The target is a Roadblock/LAMTOR2 domain-containing protein from Candidatus Nitrosotalea sinensis. Its binding site is a largely nonpolar helical surface, flanked by charged side chains and a basic loop.

Target sequence: MSMIYDSYFGFDNLCNEIINIDNSINLVAVLNNKGRVIETKVREAIDTYYNPLKKEMFFMQCVLQTSMNKDHDDELGKITSYILEREKFTMFSFEFLSYVILVVSRSKNNTIQLKEVIIEKINKHKKIEIV

The starting design is a three-helix minibinder of 73 residues: RRRRRDRESDREEDRERRRRARGLSSSERRSMIRILLRFLPKYSPQARRTGSPDFAEMVEQLREFIRYLAALL

Predicted structure:
């Protein structure tokens, strides 16, 4: 009971904080470097993923995208956020140590504001873990 | 120790994946095969670049899963 959270870093609390930022956020997931879900919070089922195998592939593809883009960190700096806006949904992706934090919301005119609030929550969480 | 627990979790996920595959129609299985065949050529080189045994094992599991899906057609 004493040893601690080497793998999760309070991700349950972080996912709860993020999903409660705005009603438009439907999914928050923390993914390891293989694309497996470590922690998740869901507000509503995403209708387009009735097949859980396609959802699993979506997560793996998100992690692969991050991994491929990190090949350019020496030249371009580290990734702070990745945003893909679709007609119905907007995806946000963030790095946290070796993990990827994925946030999916319904698309509306608040993408930059939402990104900034999510980053604030993540940075606050990192500060607690380090200190 | 930690590797034993990580391998057990990976085996559980692989078993769950195969169970879900048995619940798919043949059309859905073919769709999943197409998705996986497009994914693996991109994932496999990235896995080798990181040098992690965990990635190599995932690639092999997904290749075996493709064969499993094909056998169910």
């Amino acid at each position: 009971m004493s040893m601690i959270y080497d793998s999760y870093f309070g991700f349950d609390n972080l996912c709860n904080e993020i999903i409660n930022i705005d009603n438009s956020i439907n999914l928050v997931a923390v993914l390891n470097n293989k694309g497996r879900v470590i922690e998740t919070k869901v507000r509503e089922a995403i209708d387009t993923y009735y097949n859980p195998l396609k959802k699993e592939m979506f997560f793996m593809q998100c992690v692969l995208q991050t991994s491929m883009n990190k090949d350019h960190d020496d030249e371009l700096g580290k990734i702070t956020s990745y945003i893909l806006e679709r007609e119905k949904f907007t995806m946000f992706s963030f790095e946290f140590l070796s993990y990827v934090i994925l946030v999916v919301s319904r698309s509306k005119n608040n993408t930059i504001q939402l990104k900034e609030v999510i980053i604030e929550k993540i940075n606050k969480h990192k500060k607690i873990e380090i200190v | 120790r930690r590797r034993r627990r990580d391998r057990e979790s990976d085996r559980e996920e692989d078993r769950e994946r195969r169970r879900r595959a048995r619940g798919l129609s043949s059309s859905e299985r073919r769709s999943m095969i197409r998705i996986l065949l497009r994914f693996l050529p991109k994932y496999s080189p990235q896995a080798r670049r990181t040098g992690s045994p965990d990635f190599a094992e995932m690639v092999e599991q997904l290749r075996e899963f493709i064969r499993y899906l094909a056998a169910l057609l």

The binder's first helix forms salt bridges with target Lys34, Arg36 and Glu56. Its second runs along target Leu53, Met57, Met60 and Leu64 toward Ser67 and Asp71, and its third touches both the basic loop and the helical surface. All mutations below are in the binder. The structures and the effects on binding come from a computational model's assessment of the interface, and none is measured.

## Mutant 1: positions 13 and 17

With glutamate 13 to glutamine and arginine 17 to valine, predicted affinity falls below that of the starting design. These first-helix residues originally form salt bridges, Glu13 with target Arg36 and Arg17 with target Glu56. Neutral replacements can make neither bridge, which may explain the loss, although the mutant cannot be placed reliably on the target.

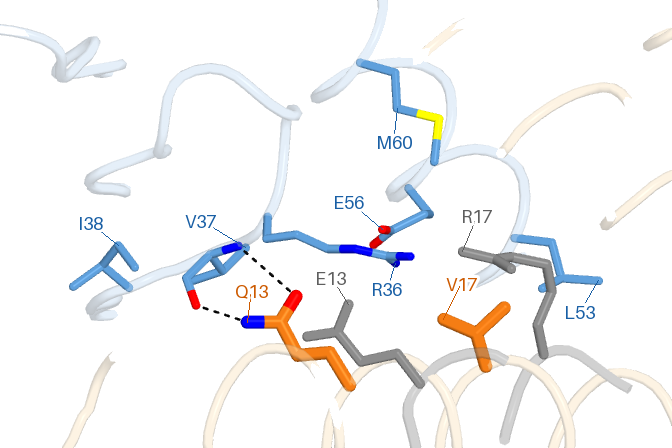
Glutamate 13 to glutamine and arginine 17 to valine, with old side chains in gray, new ones in orange and target residues, including Arg36 and Glu56, in blue. Each close-up shows one of several predicted models, with close polar atoms joined by dashes; the text follows the consensus of the predictions, so the two can differ.

## Mutant 2: positions 17 and 32

The predicted effect of arginine 17 to lysine with methionine 32 to phenylalanine is negative. Lysine keeps the charge facing target Glu56 but has less reach. On the second helix, Met32 lies against target Leu53 and Lys54, where a rigid ring may fit less easily than a flexible chain. The new contacts are too uncertain to test either idea.

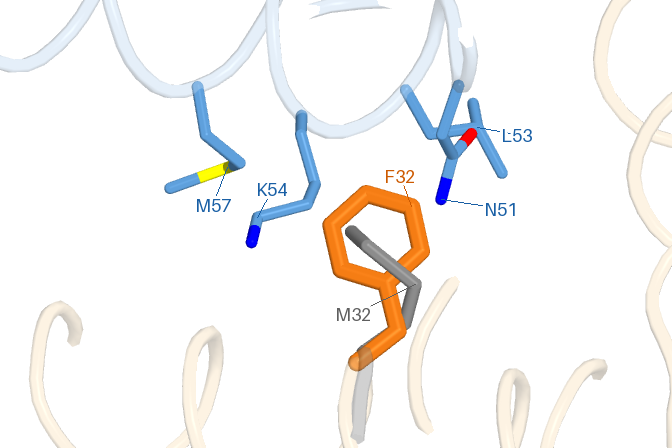
Methionine 32 to phenylalanine, overlaid on the earlier pose beside target Leu53, Lys54 and Met57.

## Mutant 3: positions 10 and 46

Changing aspartate 10 to glutamine and glutamine 46 to isoleucine lowers predicted affinity. Asp10 pairs with target Lys34 and Arg36, while Gln46, on the second helix, hydrogen-bonds to target Ser67. No dependable pose emerges, but the mutations remove a charge and a hydrogen-bonding group, plausibly weakening separate polar anchors.

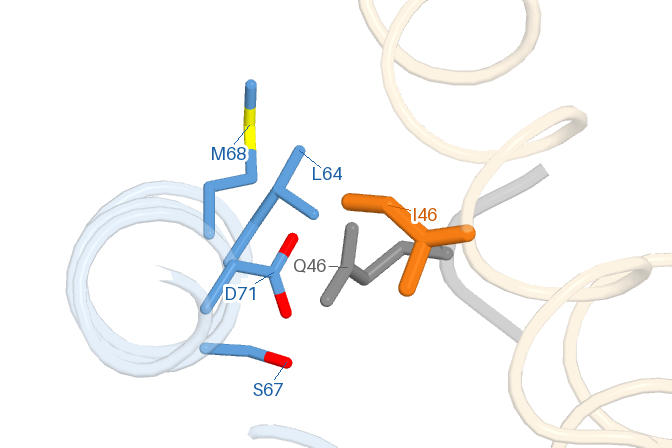
Glutamine 46 to isoleucine, superimposed on the earlier pose near target Leu64, Ser67, Met68 and Asp71.

## Mutant 4: positions 20 and 65

Arginine 20 to leucine comes with phenylalanine 65 to tryptophan, and predicted affinity falls. Arg20 on the first helix rests against target Pro52 and Leu53, and Phe65 reaches the same leucine from the third. The larger tryptophan could crowd this corner, but the binding geometry is unresolved and neither mutation can be singled out.

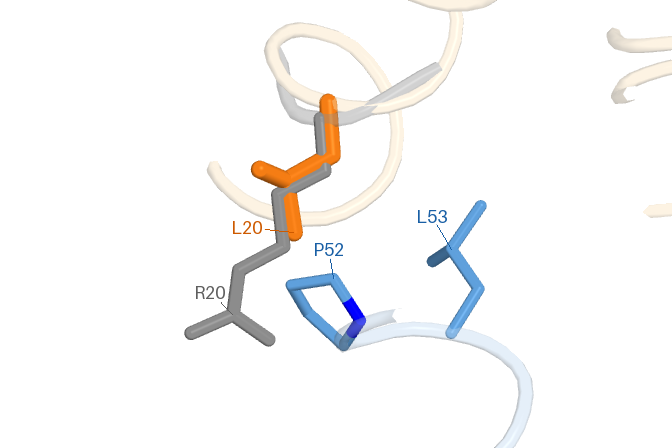
Arginine 20 to leucine beside target Pro52 and Leu53.

## Mutant 5: positions 17 and 43

Arginine 17 to tyrosine and tyrosine 43 to valine together have a negative predicted effect. Tyr43, on the second helix, only grazes target Lys34 and Leu64, so it has little direct contact to lose. Removing the Arg17 bridge to target Glu56 is the more obvious cost, though there is no trustworthy pose to confirm it.

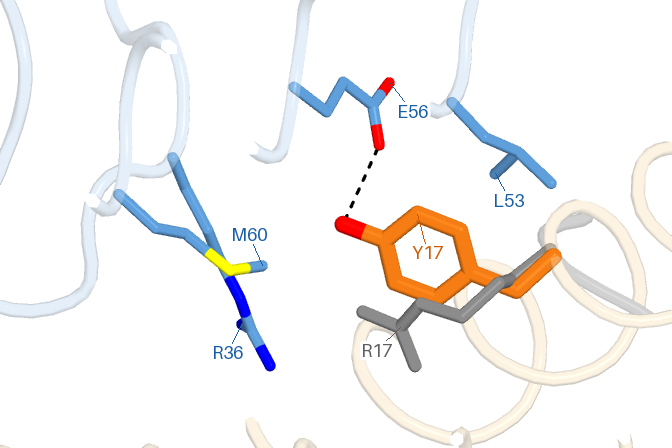
Arginine 17 to tyrosine among target Arg36, Leu53, Glu56 and Met60.

## Mutant 6: positions 17 and 43

When the mutations are arginine 17 to serine and tyrosine 43 to arginine, predicted affinity also falls. Serine cannot form a salt bridge with target Glu56, and Arg43 may bring a positive charge near target Lys34. Both readings rest on the starting structure, because the mutant's placement is uncertain.

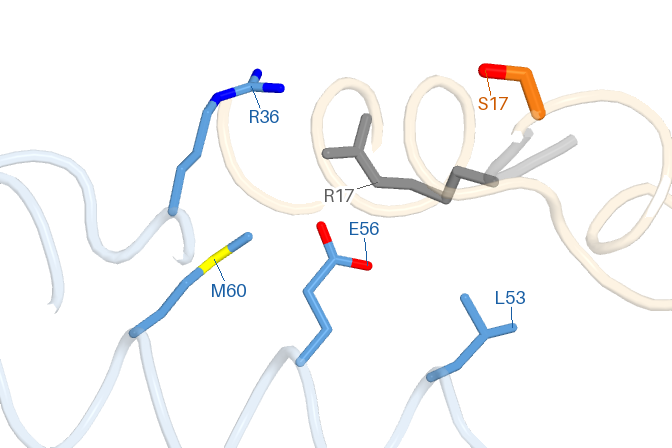
Arginine 17 to serine, overlaid on the earlier pose near target Arg36 and Glu56.

## Mutant 7: positions 13 and 54

For glutamate 13 to proline with aspartate 54 to tyrosine, the predicted effect is negative, leaving the starting design as the best design so far. Glu13 pairs with target Arg36, and Asp54 on the third helix touches target Lys34. The new contacts are unclear, but taking acids away from a basic loop is probably costly, and proline tends to disrupt helices.

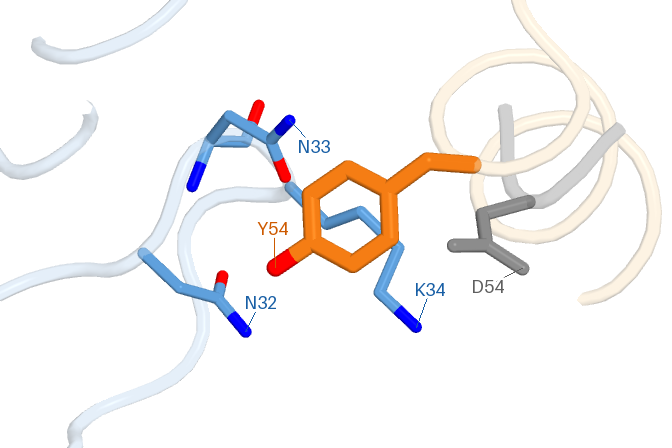
Aspartate 54 to tyrosine, superimposed on the earlier pose beside target Asn32, Asn33 and Lys34.

## Mutant 8: positions 6 and 39

With aspartate 6 to glutamate and phenylalanine 39 to leucine, predicted affinity rises sharply. Position 6, on the first helix, has no persistent target contact before or after. On the second helix, Phe39 lies against target Met57, Met60, Gln61 and Leu64, whereas Leu39 touches only Gln61 and Leu64. Binder Glu57 also gains contact with target Lys34.

The smaller side chain may let the helices settle better against the target, though its effect is not separated from that of Glu6. Both mutations carry forward in the new best design so far.

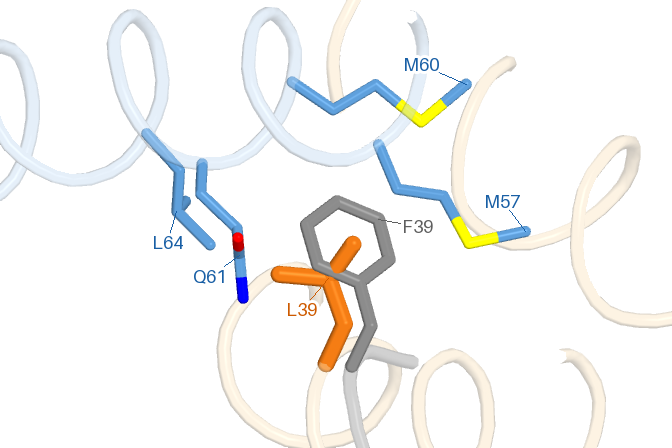
Phenylalanine 39 to leucine facing target Met57, Met60, Gln61 and Leu64.

## Mutant 9: positions 13 and 42

Adding glutamate 13 to tryptophan and lysine 42 to arginine makes predicted affinity fall far below that of mutant 8. Trp13 keeps the contact with target Arg36, reaches target Lys34 and hydrogen-bonds to target Glu56. Arg42, on the second helix, touches target Met68 as well as Leu64. These added contacts do not explain the loss; replacing an acid with a bulky ring beside the basic loop might.

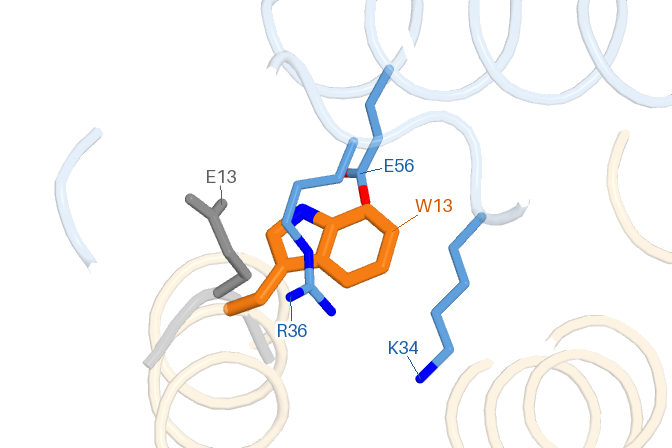
Glutamate 13 to tryptophan among target Lys34, Arg36 and Glu56.

## Mutant 10: positions 24 and 62

Leucine 24 to phenylalanine, paired with leucine 62 to alanine, has a strongly negative predicted effect. Leu24, in a binder loop, touches target Leu53, and Leu62 on the third helix covers target Met60. The mutant has no well-defined pose. Alanine could leave a gap over the methionine, or the new ring could fit poorly in the loop.

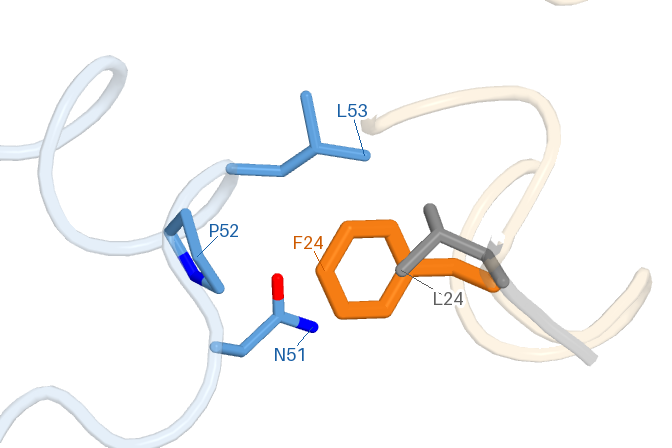
Leucine 24 to phenylalanine near target Asn51, Pro52 and Leu53.

## Mutant 11: positions 6 and 46

On changing glutamate 6 to aspartate and glutamine 46 to arginine, predicted affinity falls steeply. The first mutation restores a starting residue with no stable target contact. The second replaces a side chain that hydrogen-bonds to target Ser67 and sits against target Leu64 and Met68. A longer, charged residue may suit that spot poorly, but the mutant's orientation is uncertain and the reversion could also matter.

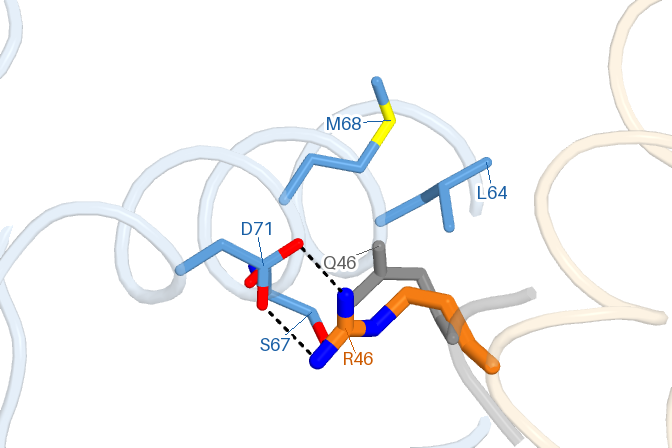
Glutamine 46 to arginine beside target Leu64, Ser67, Met68 and Asp71.

## Mutant 12: positions 13 and 17

The predicted effect of glutamate 13 to serine with arginine 17 to tyrosine is strongly negative. In the best design so far, Glu13 touches target Arg36, while Arg17 rests on target Leu53 and pairs with target Glu56. As in mutant 1, neutralizing both leaves no reliable pose, suggesting that their charges help position the first helix.

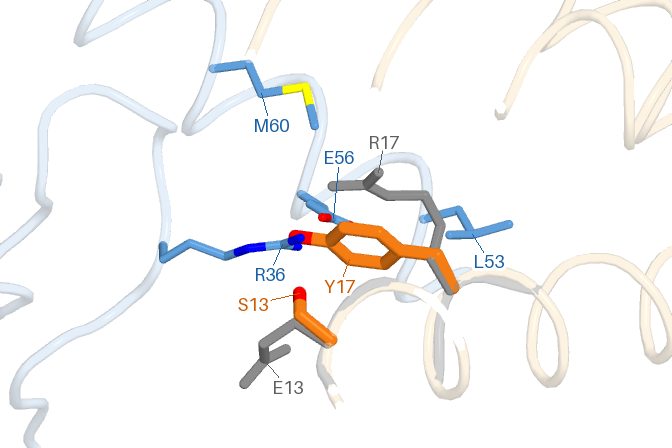
Glutamate 13 to serine and arginine 17 to tyrosine, overlaid on the earlier pose near target Arg36, Leu53 and Glu56.

## Mutant 13: positions 13 and 58

Glutamate 13 to valine and methionine 58 to leucine bring a large fall in predicted affinity. Val13 still touches target Arg36, and Leu58 on the third helix retains the contacts with target Lys34 and Met60. Binder Tyr43 even gains a hydrogen bond to the backbone of that methionine. The contacts offer no clear cause, leaving the lost charge and the branched replacements as possibilities.

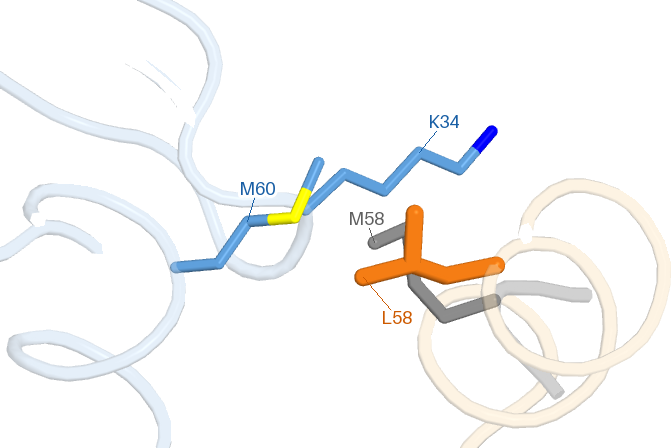
Methionine 58 to leucine next to target Lys34 and Met60.

## Mutant 14: positions 9 and 20

Serine 9 to glutamate comes with arginine 20 to leucine, and predicted affinity rises. Ser9 has no lasting target contact, whereas Glu9 forms a salt bridge with target Arg36. Leu20 keeps the contacts with target Pro52 and Leu53, now offering them a fully nonpolar side chain. Binder Arg17 also no longer sits close to the like charge of target Arg36.

Better charge matching along the first helix is a plausible reason, and either mutation could contribute. Both are kept, making this the best design so far. Leu20 also appears in mutant 4, which shows that a losing pair need not condemn each member.

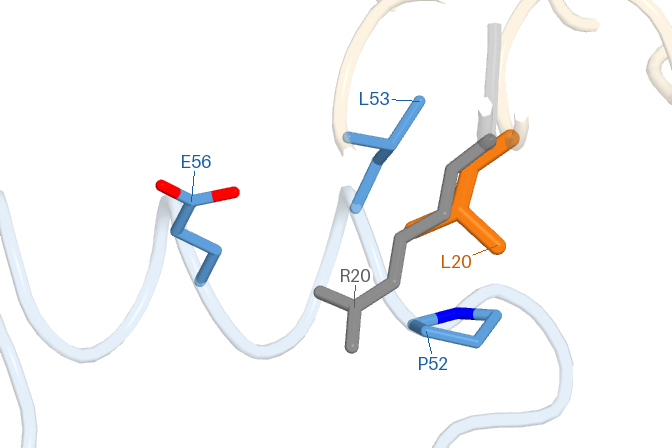
Arginine 20 to leucine near target Pro52, Leu53 and Glu56.

## Mutant 15: positions 48 and 65

Against mutant 14, arginine 48 to alanine with phenylalanine 65 to leucine has a strongly negative predicted effect. Position 48, on the second helix, makes no consistent target contact in either form. Phe65 lies against target Leu53, but Leu65 loses that contact and only brushes target Met57. Together with the tryptophan in mutant 4, this suggests that phenylalanine is a suitable size, although neither replacement is tested alone.

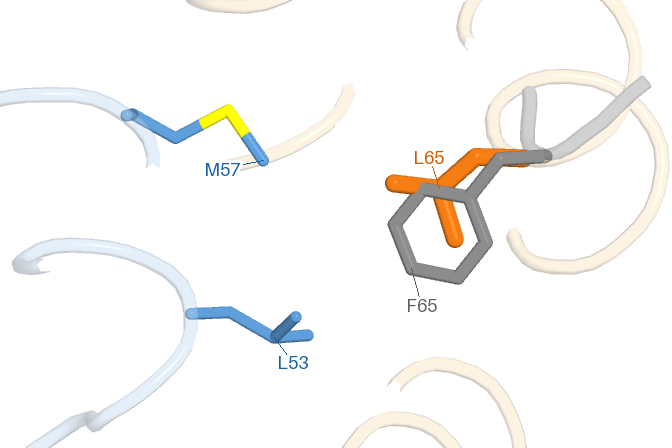
Phenylalanine 65 to leucine beside target Leu53 and Met57.

## Mutant 16: positions 13 and 17

With glutamate 13 to alanine and arginine 17 to tyrosine, predicted affinity falls sharply. Ala13 still touches target Arg36, and Tyr17 spreads across target Leu53, Glu56 and Met60, but both positions lose their salt bridges. The bridge from binder Glu9 to target Arg36 disappears too. New hydrogen bonds from binder Tyr43 and Gln46 to the target backbone apparently cannot make up for the lost charge pairs.

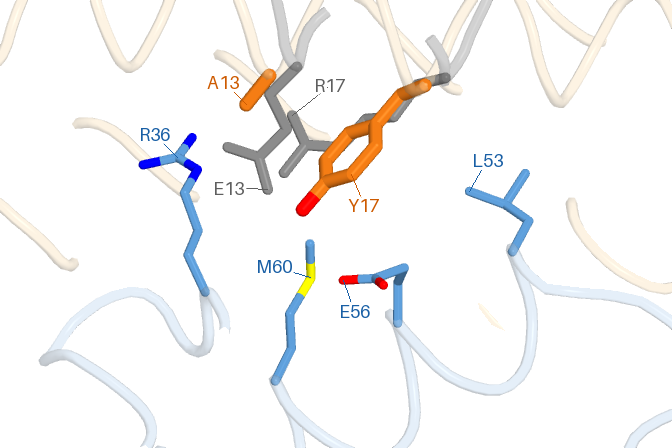
Glutamate 13 to alanine and arginine 17 to tyrosine among target Arg36, Leu53, Glu56 and Met60.

## Mutant 17: positions 32 and 36

For methionine 32 to leucine with leucine 36 to isoleucine, the predicted effect is large and negative. Met32 spans target Leu53, Lys54 and Met57; the shorter Leu32 misses Met57, though Ile36 still touches it. Farther along the second helix, binder Lys42 and Arg49 lose packing against target Leu64 and Asp71 respectively, while binder Gln46 gains contacts. Even conservative mutations may therefore shift how this helix sits.

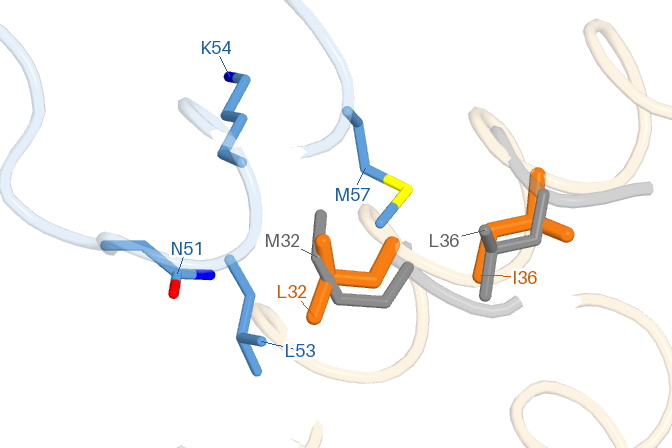
Methionine 32 to leucine and leucine 36 to isoleucine facing target Leu53, Lys54 and Met57.

## Mutant 18: positions 17 and 67

Changing arginine 17 to tyrosine and arginine 67 to alanine greatly lowers predicted affinity. Binder Arg67, on the third helix, has no regular target contact, so losing the Arg17 bridge to target Glu56 seems the likelier cause. The mutant cannot be positioned with confidence, however, and an effect of Ala67 on the binder itself remains possible.

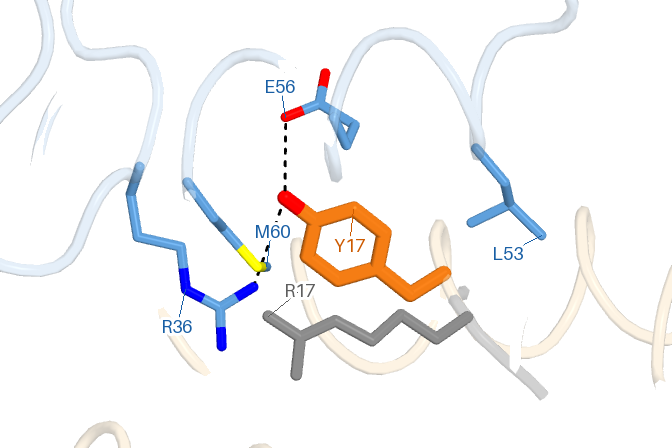
Arginine 17 to tyrosine near target Arg36, Leu53, Glu56 and Met60.

## What the target wants from a binder

The best design overall is mutant 14, with predicted affinity far above the start and a confidently modelled interface. It carries aspartate 6 to glutamate, serine 9 to glutamate, arginine 20 to leucine and phenylalanine 39 to leucine.

Final sequence: RRRRREREEDREEDRERRRLARGLSSSERRSMIRILLRLLPKYSPQARRTGSPDFAEMVEQLREFIRYLAALL

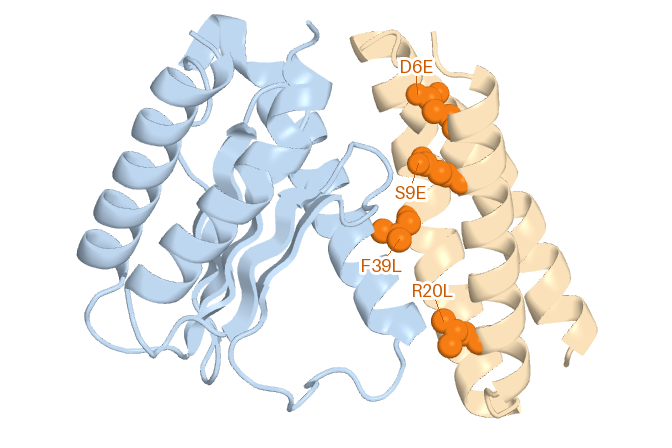
The final complex, with the target in pale blue, the binder in pale orange and side chains that differ from the start as orange spheres.

Because every mutation comes with a partner, preferences at single positions are inferences. The predictions favor acids facing target Lys34 and Arg36, supplied by binder Glu9, Asp10, Glu13 and Glu57, with Asp54 alongside. Opposite target Glu56 they favor Arg17; even the mutant with lysine there scores lower, so shape may matter as well as charge.

Over the target's nonpolar surface, the predictions favor hydrophobic side chains of matching size: Leu20 and Phe65 at target Leu53, Met32, Ile35 and Leu36 at target Met57, Met58 and Leu62 at target Met60, and leucine rather than phenylalanine at binder position 39, beside target Gln61 and Leu64. Around target Ser67 and Asp71, they favor the polar bonds made by binder Gln46 and Arg49.

The predictions weigh against neutralizing binder positions 10, 13 and 17, shrinking positions 62 and 65, adding bulk at 24, 32 or 65, and altering side-chain branching at 32, 36 or 58. They favor matched charge and shape over simply adding contacts.